# Nanobody replacements against a Rieske domain-containing protein

The target is a Rieske domain-containing protein, or possibly one domain of it. The site comprises helical Leu8, Ile9 and Asn10; strand residues Arg7, Val30, Gln34, Pro35 and Tyr90; and loop residues Leu11, Asp12, Glu13, Glu32, Gly33, Gly92 and Asp93.

Target sequence: MFIALERLINLDEGYRRSFQVAGRSLLLLVVEGQPVLLENRCPHQGASLHDASLQGRVLRCARHGVEFDLRSGQALNAQCTGLSLLHTAYDGDRIGVDL

Starting nanobody: QVQLVESGGGLVQAGGSLRLSCTASGRTSSIFLMAWFRQAPGKEREFLATVLWSDGGAYYMDSVKGRFTISRDKGKNTVYLQMDSLKPEDTAVYYCTAKLSIFVRSRYWGQGTQVTVSS

Predicted starting complex, target first:
Amino acid sequence: MFIALERLINLDEGYRRSFQVAGRSLLLLVVEGQPVLLENRCPHQGASLHDASLQGRVLRCARHGVEFDLRSGQALNAQCTGLSLLHTAYDGDRIGVDL
Amino acid sequence: QVQLVESGGGLVQAGGSLRLSCTASGRTSSIFLMAWFRQAPGKEREFLATVLWSDGGAYYMDSVKGRFTISRDKGKNTVYLQMDSLKPEDTAVYYCTAKLSIFVRSRYWGQGTQVTVSS
């Protein structure tokens, strides 16, 4: 089932927005010309990633500074599970997710 | 860079029609989509409609669906907004925007054209 998140006209480099979808908090980013969709929950201790800092494709959780590679989702400076990355989908003028 | 010039605004009676045009010039070969927004006094700019450049697919906000029609002419690098059954609440400055790539910072705006719908 496709769930629309954002209109394509609104996506630019540096885009960041969280969405509540089917009981989940998702974070949509545009980084280096590519969309990245992930659970809005740091794998370390569950903090929201909405305010995380971003350097290149490295996302740094604001709570404890755990850094994640956005390509793989893997933690780079801590022993924890990686980010939960989701595939984006498109319908008409919308980017979204199939759940 | 891309420059966008809107035209076709003006004063119209409620129930009337206007056709807005927006012509893109400059580095237009990679236009991905064009869209119309409007801003009424004291309100935030609101999205109205978009057209995908490659196939002409048109998408609308519910508030204007059925009254407004967006279309494009690729040969003229022009997007249109046909506005029918106009209401006084449609009074606003109408802005054309273009995006050259989905995700790159390549969004461009026109200066706007005023539409005033009298009752």

All structures, and all verdicts on whether binding rises, falls or holds, come from computation rather than measurement. Each mutant carries one nanobody replacement and is compared with the reference, the best design so far. Numbering is sequential along each chain, not by an antibody scheme.

## 1. Isoleucine 102 to arginine

Replacing isoleucine 102 with arginine in CDR3 is predicted to impair binding. Ile102 only grazes target Leu8 and Leu11, and the mutant has no reliable pose. A charge may be unwelcome beside these leucines.

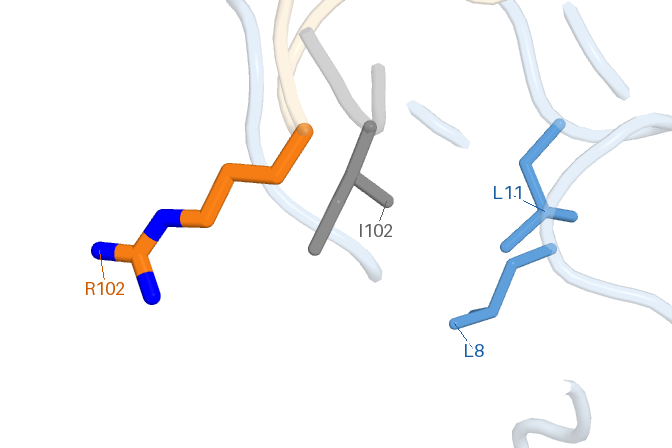
Isoleucine 102 to arginine, overlaid on the reference pose near target Leu8 and Leu11, with the old side chain gray, the new one orange and target residues blue. Here and below, any dashes link polar atoms that lie close in one sampled model; the text goes by what most predictions agree on, which may be fewer bonds.

## 2. Lysine 99 to leucine

Changing lysine 99 to leucine in CDR3 makes the modelled interaction much weaker. Lys99 packs against target Ile9, hydrogen-bonds to the Leu11 backbone and forms a salt bridge with Asp12. Leucine can make neither polar link, which may be why no dependable pose emerges in this background.

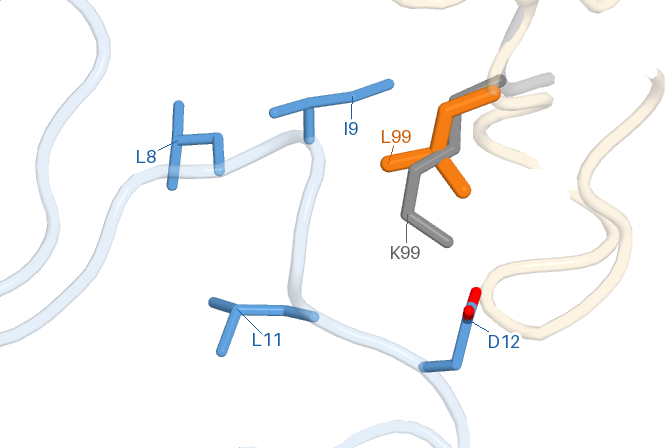
Lysine 99 to leucine, overlaid on the reference pose near target Leu8, Ile9, Leu11 and Asp12.

## 3. Phenylalanine 103 to asparagine

With phenylalanine 103 changed to asparagine in CDR3, predicted affinity increases. Phe103 lies against target Leu11, Val30, Gly33, Pro35 and Tyr90, whereas Asn103 touches only Gly33 and Gln34.

The loop appears to resettle: nanobody Ile102 reaches target Pro35, and Val104 reaches Leu11. Elsewhere, nanobody Leu52 meets target Gly92, Thr50 leaves Asp93, and Lys99 loses its bond to the Leu11 backbone. Removing the ring may let its neighbours fit the hydrophobic patch. This mutant becomes the reference.

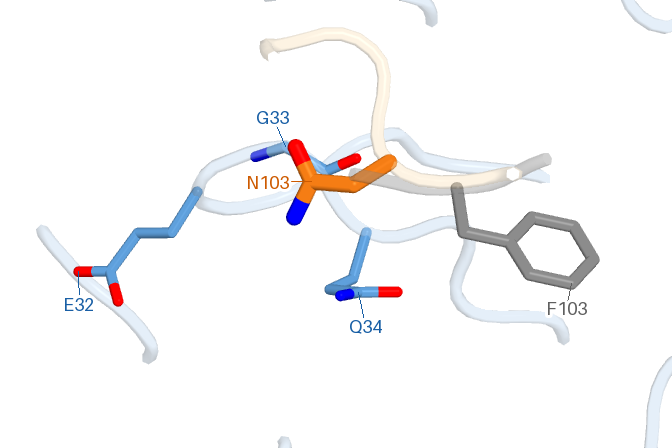
Phenylalanine 103 to asparagine near target Glu32, Gly33 and Gln34, with the old nanobody overlaid on the new pose.

## 4. Isoleucine 102 to arginine

In the Asn103 background, isoleucine 102 to arginine is predicted to be strongly deleterious. Ile102 now rests on target Leu8, Pro35 and Tyr90, a largely nonpolar surface that probably accommodates a charge poorly. The mutant cannot be placed with confidence.

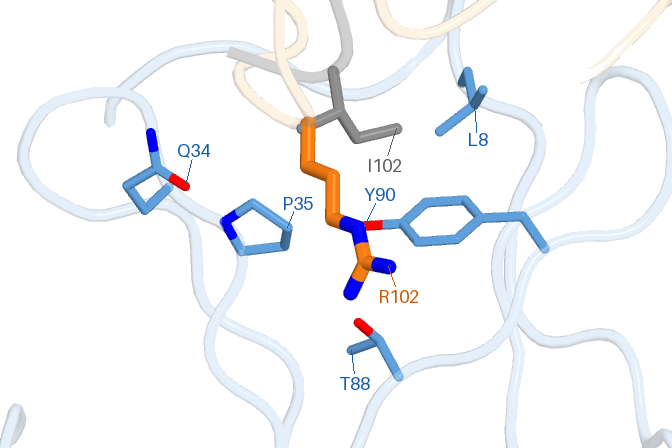
Isoleucine 102 to arginine near target Leu8, Pro35 and Tyr90.

## 5. Asparagine 103 to tyrosine

The modelled interaction gets weaker when asparagine 103 changes to tyrosine. The new residue covers target Leu11, Val30, Gly33 and Pro35, hydrogen-bonds to Tyr90 and makes a backbone bond with Glu13. Nanobody Thr50 also regains target Asp93.

However, nanobody Ile102 leaves target Pro35, and Val104 loses both its Glu13 contact and its backbone bond with Gly33. The ring seems to gain contacts at its neighbours' expense.

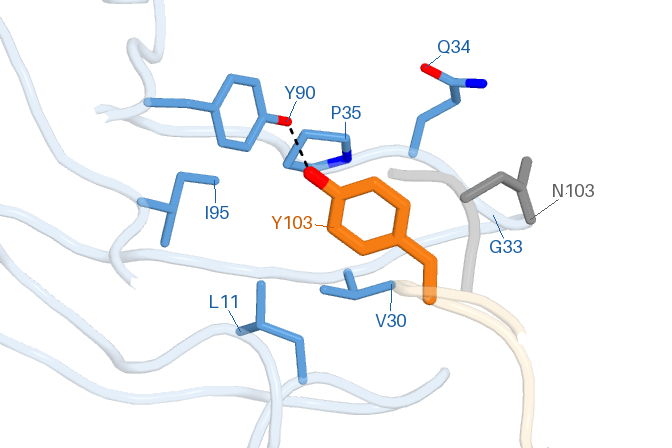
Asparagine 103 to tyrosine near target Leu11, Val30, Gly33, Pro35 and Tyr90.

## 6. Arginine 107 to lysine

Arginine 107 to lysine, in CDR3, is predicted to improve binding. Both residues pack against target Ile9 and hydrogen-bond to the backbone of Ile9 and Leu11. Lysine adds a salt bridge with Asp12 that arginine lacks in the reference, perhaps because its compact tip reaches all three partners more easily.

Nanobody Thr50 gains target Asp93 and Lys99 gains Leu8, while Arg105 loses its packing against Glu13. Lys107 is carried forward.

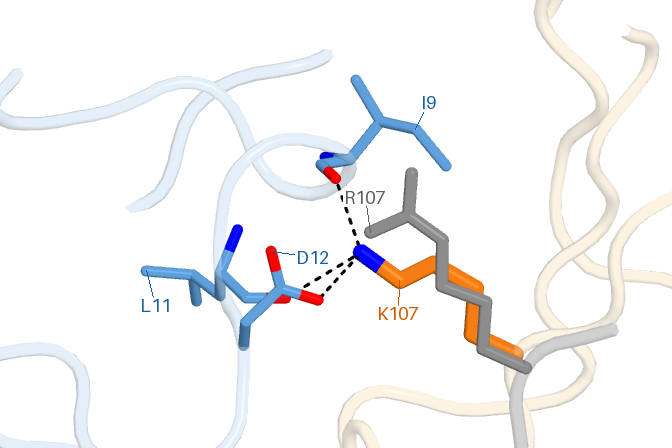
Arginine 107 to lysine near target Ile9, Leu11 and Asp12.

## 7. Valine 104 to proline

Predicted affinity decreases with valine 104 changed to proline in CDR3. Proline still touches target Leu11, Asp12, Val30 and Gly33, but loses Glu13 and the backbone bond with Gly33, plausibly because it has no amide hydrogen. The disturbance spreads: nanobody Ile102 leaves target Pro35, Asn103 leaves Gln34, and Lys107 loses its bond to Leu11.

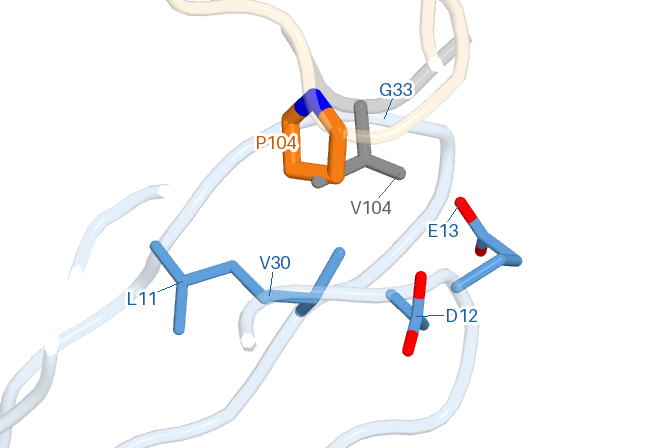
Valine 104 to proline near target Leu11, Asp12, Glu13, Val30 and Gly33.

## 8. Lysine 99 to leucine

On the reference carrying Asn103 and Lys107, lysine 99 to leucine is predicted to be beneficial. Lys99 here only packs against target Leu8 and Ile9, without the polar links it had in mutant 2. Leu99 keeps the Leu8 contact, and nanobody Val104 loses target Glu13.

With Lys107 serving target Asp12, a charge at 99 may now be a burden beside hydrophobic residues. Leu99 joins the reference.

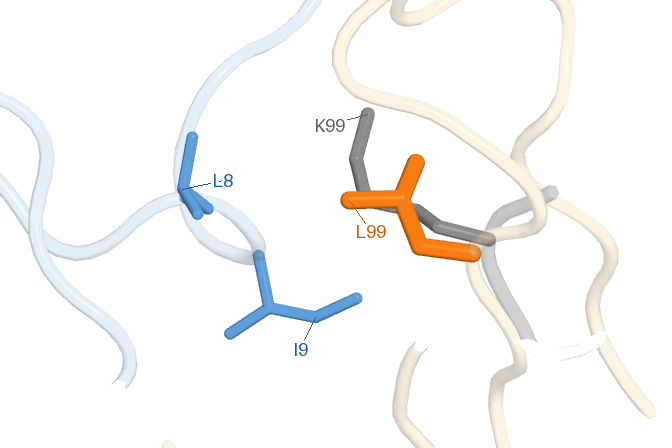
Lysine 99 to leucine near target Leu8 and Ile9.

## 9. Asparagine 103 to phenylalanine

Changing asparagine 103 back to phenylalanine weakens the modelled interaction. The ring touches only target Gln34, giving up Gly33 without recovering its original hydrophobic contacts. It is probably too bulky for this loop arrangement.

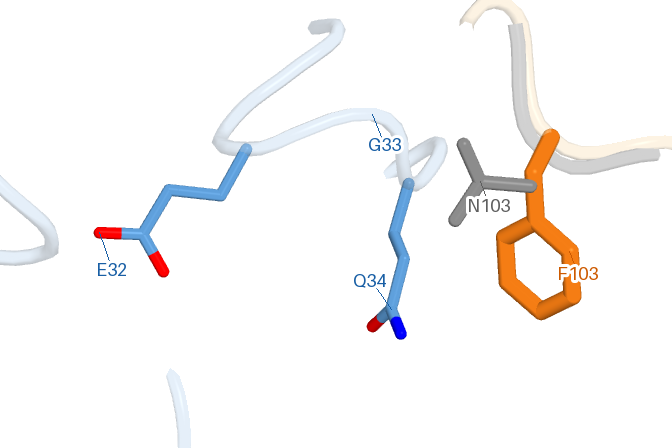
Asparagine 103 to phenylalanine near target Glu32, Gly33 and Gln34.

## 10. Arginine 105 to histidine

Arginine 105 to histidine, in CDR3, is predicted to be neutral. A hydrogen bond replaces the salt bridge with target Glu13, packing against Glu32 and Gly33 persists, and nanobody Val104 regains Glu13. A full positive charge seems dispensable here. The reference keeps Arg105.

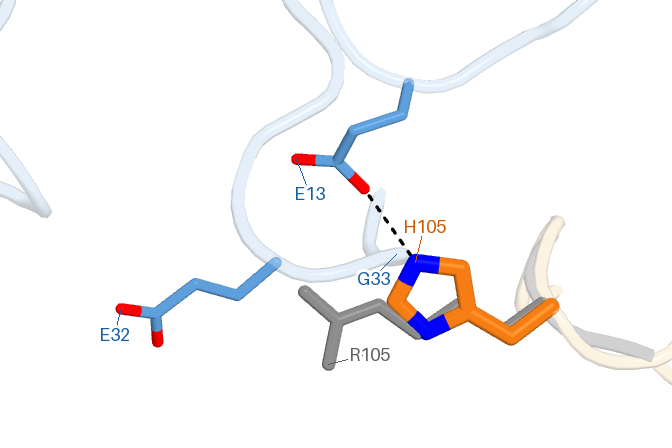
Arginine 105 to histidine near target Glu13, Glu32 and Gly33.

## 11. Lysine 107 to arginine

Predicted affinity decreases sharply when lysine 107 reverts to arginine. Lys107 ties together target Asp12 and the backbone of Ile9 and Leu11, and the mutant has no trustworthy pose. Arginine does give a pose in earlier designs with Lys99. Both this mutant and mutant 2 pair Arg107 with Leu99, suggesting that Leu99 depends on Lys107.

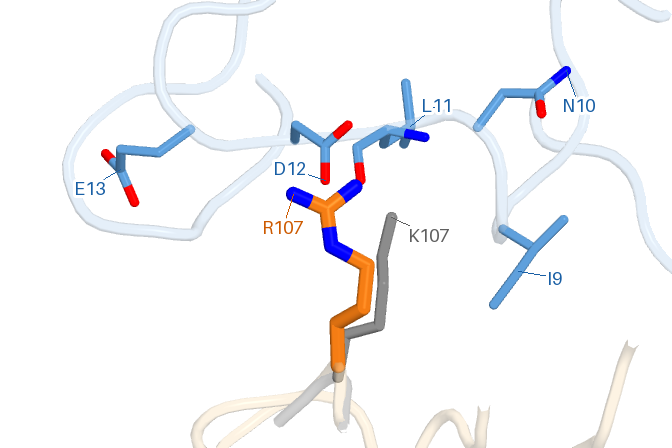
Lysine 107 to arginine, overlaid on the reference pose near target Ile9, Leu11 and Asp12.

## 12. Tyrosine 59 to tryptophan

Tyrosine 59 to tryptophan, in CDR2, leaves predicted binding about the same. Either ring rests on target Gly92 and Asp93, so the extra bulk apparently adds little. Nanobody Leu33 shifts from target Ile9 to Asp93, and Leu52 leaves Gly92. Tyr59 stays.

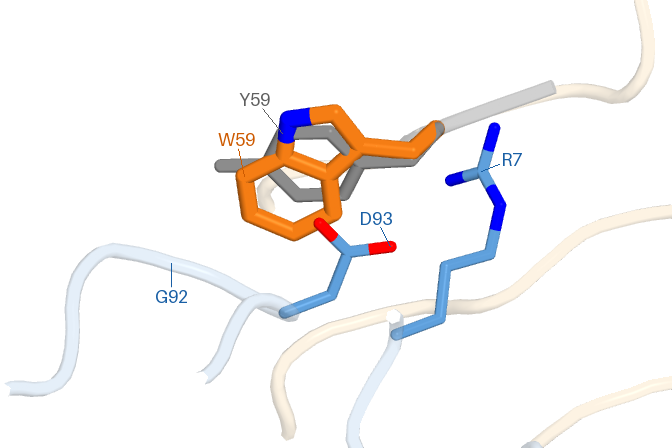
Tyrosine 59 to tryptophan near target Arg7, Gly92 and Asp93.

## 13. Valine 104 to asparagine

Replacing valine 104 with asparagine is predicted to impair binding severely. Val104 nestles among target Leu11, Asp12, Val30 and Gly33, and the mutant yields no credible pose. Asparagine could still offer the backbone bond to Gly33, so the likelier problem is a polar side chain against Leu11 and Val30.

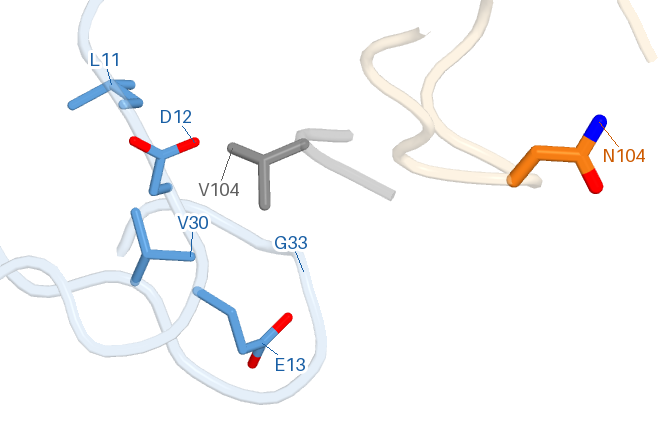
Valine 104 to asparagine, overlaid on the reference pose near target Leu11, Asp12, Val30 and Gly33.

## 14. Leucine 99 to phenylalanine

The modelled interaction gets far weaker with leucine 99 changed to phenylalanine. Leu99 contacts target Leu8, while the mutant's placement is uncertain. Both side chains are hydrophobic, so the rigid ring may simply not fit.

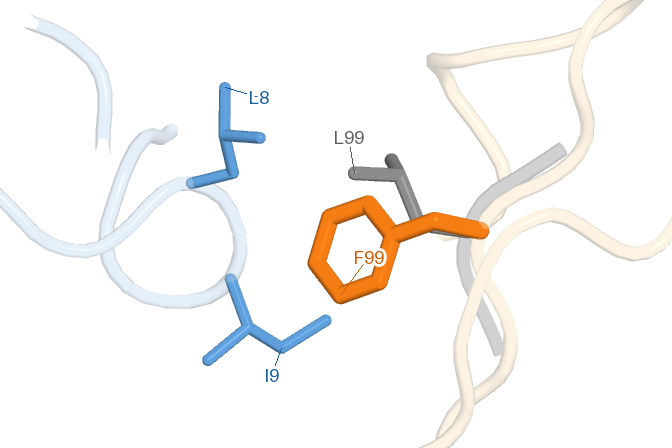
Leucine 99 to phenylalanine, overlaid on the reference pose near target Leu8 and Ile9.

## 15. Isoleucine 102 to valine

Isoleucine 102 to valine has essentially no effect on predicted affinity. Ile102 now touches target Tyr90, and valine touches both Tyr90 and Leu8. Either branched, nonpolar residue seems adequate, and the reference retains Ile102.

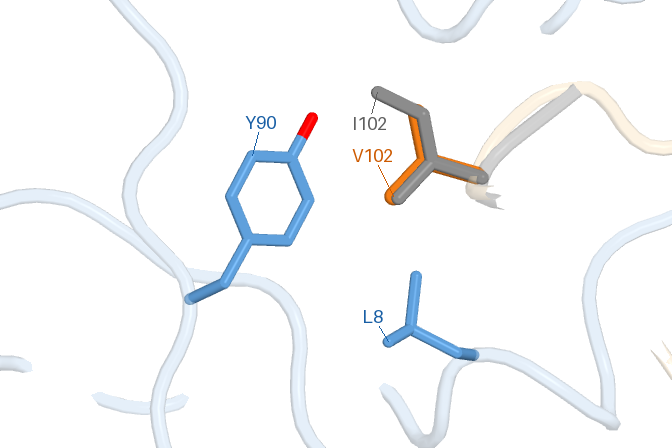
Isoleucine 102 to valine near target Leu8 and Tyr90.

## 16. Leucine 33 to tyrosine

Leucine 33 to tyrosine, in CDR1, is predicted to be deleterious. Tyrosine trades target Ile9 for Leu8, Asp93 and a hydrogen bond to the Gly92 backbone. Meanwhile nanobody Leu52 leaves target Gly92, Leu99 leaves Leu8, and Lys107 stops packing against Ile9. The new bond apparently does not repay this disruption.

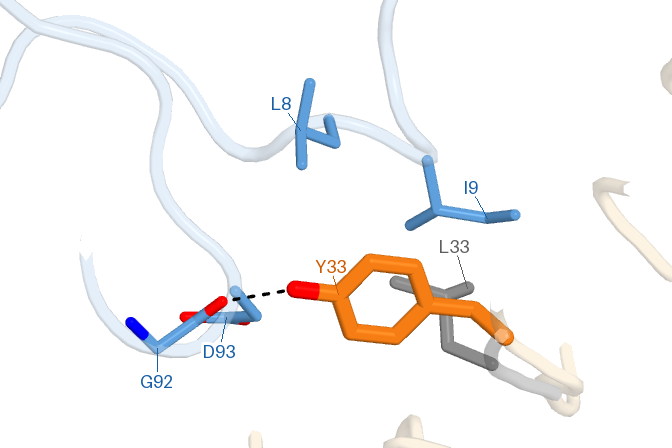
Leucine 33 to tyrosine near target Leu8, Ile9, Gly92 and Asp93.

## 17. Asparagine 103 to proline

Changing asparagine 103 to proline greatly decreases predicted affinity. Both residues touch target Gly33 and Gln34, and the only contact lost is between nanobody Val104 and target Val30. That hardly explains so large a drop, though proline may strain the loop.

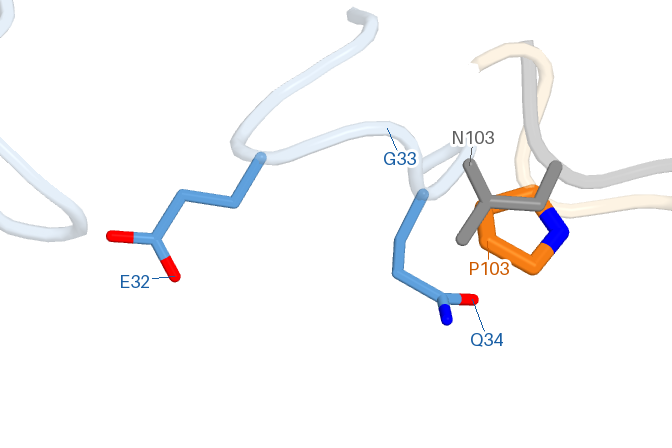
Asparagine 103 to proline near target Glu32, Gly33 and Gln34.

## The final design

The best design overall is mutant 8, which combines phenylalanine 103 to asparagine, arginine 107 to lysine and lysine 99 to leucine. Its interface is modelled with confidence, and its predicted binding is far stronger than that of the starting nanobody.

Final nanobody: QVQLVESGGGLVQAGGSLRLSCTASGRTSSIFLMAWFRQAPGKEREFLATVLWSDGGAYYMDSVKGRFTISRDKGKNTVYLQMDSLKPEDTAVYYCTALLSINVRSKYWGQGTQVTVSS

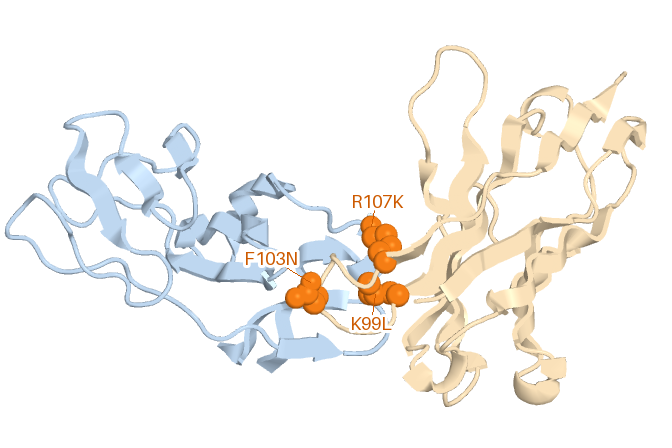
The final complex, with the target pale blue, the nanobody pale orange and the side chains that differ from the start as orange spheres.

## What this target wants

The predictions favor a snug, mostly nonpolar surround for target Leu8 and Ile9. Nanobody Phe32 and Leu99 cover Leu8, while Leu33, Ala35, Thr97 and framework Phe37 and Phe47 enclose Ile9. At the edge, nanobody Thr50, Leu52 and Tyr59 meet target Gly92 and Asp93, and the Tyr60 backbone bonds to Arg7. Of these, only 33, 59 and 99 are varied here.

In CDR3, the models prefer lysine at 107 to engage target Asp12 and the nearby backbone, with leucine at 99 once Asn103 and Lys107 are in place. They favor valine at 104, against target Leu11 and Val30 and backbone-bonded to Gly33, and a small, polar asparagine at 103. Position 102 accepts isoleucine or valine, 105 accepts arginine or histidine facing target Glu13, and CDR2 position 59 accepts tyrosine or tryptophan.

The predictions disfavor arginine at 102, asparagine at 104, proline at 103 or 104, the aromatic rings tried at 33, 99 and 103, and Arg107 alongside Leu99. Extra contacts at one position are a poor guide when they cost its neighbours theirs.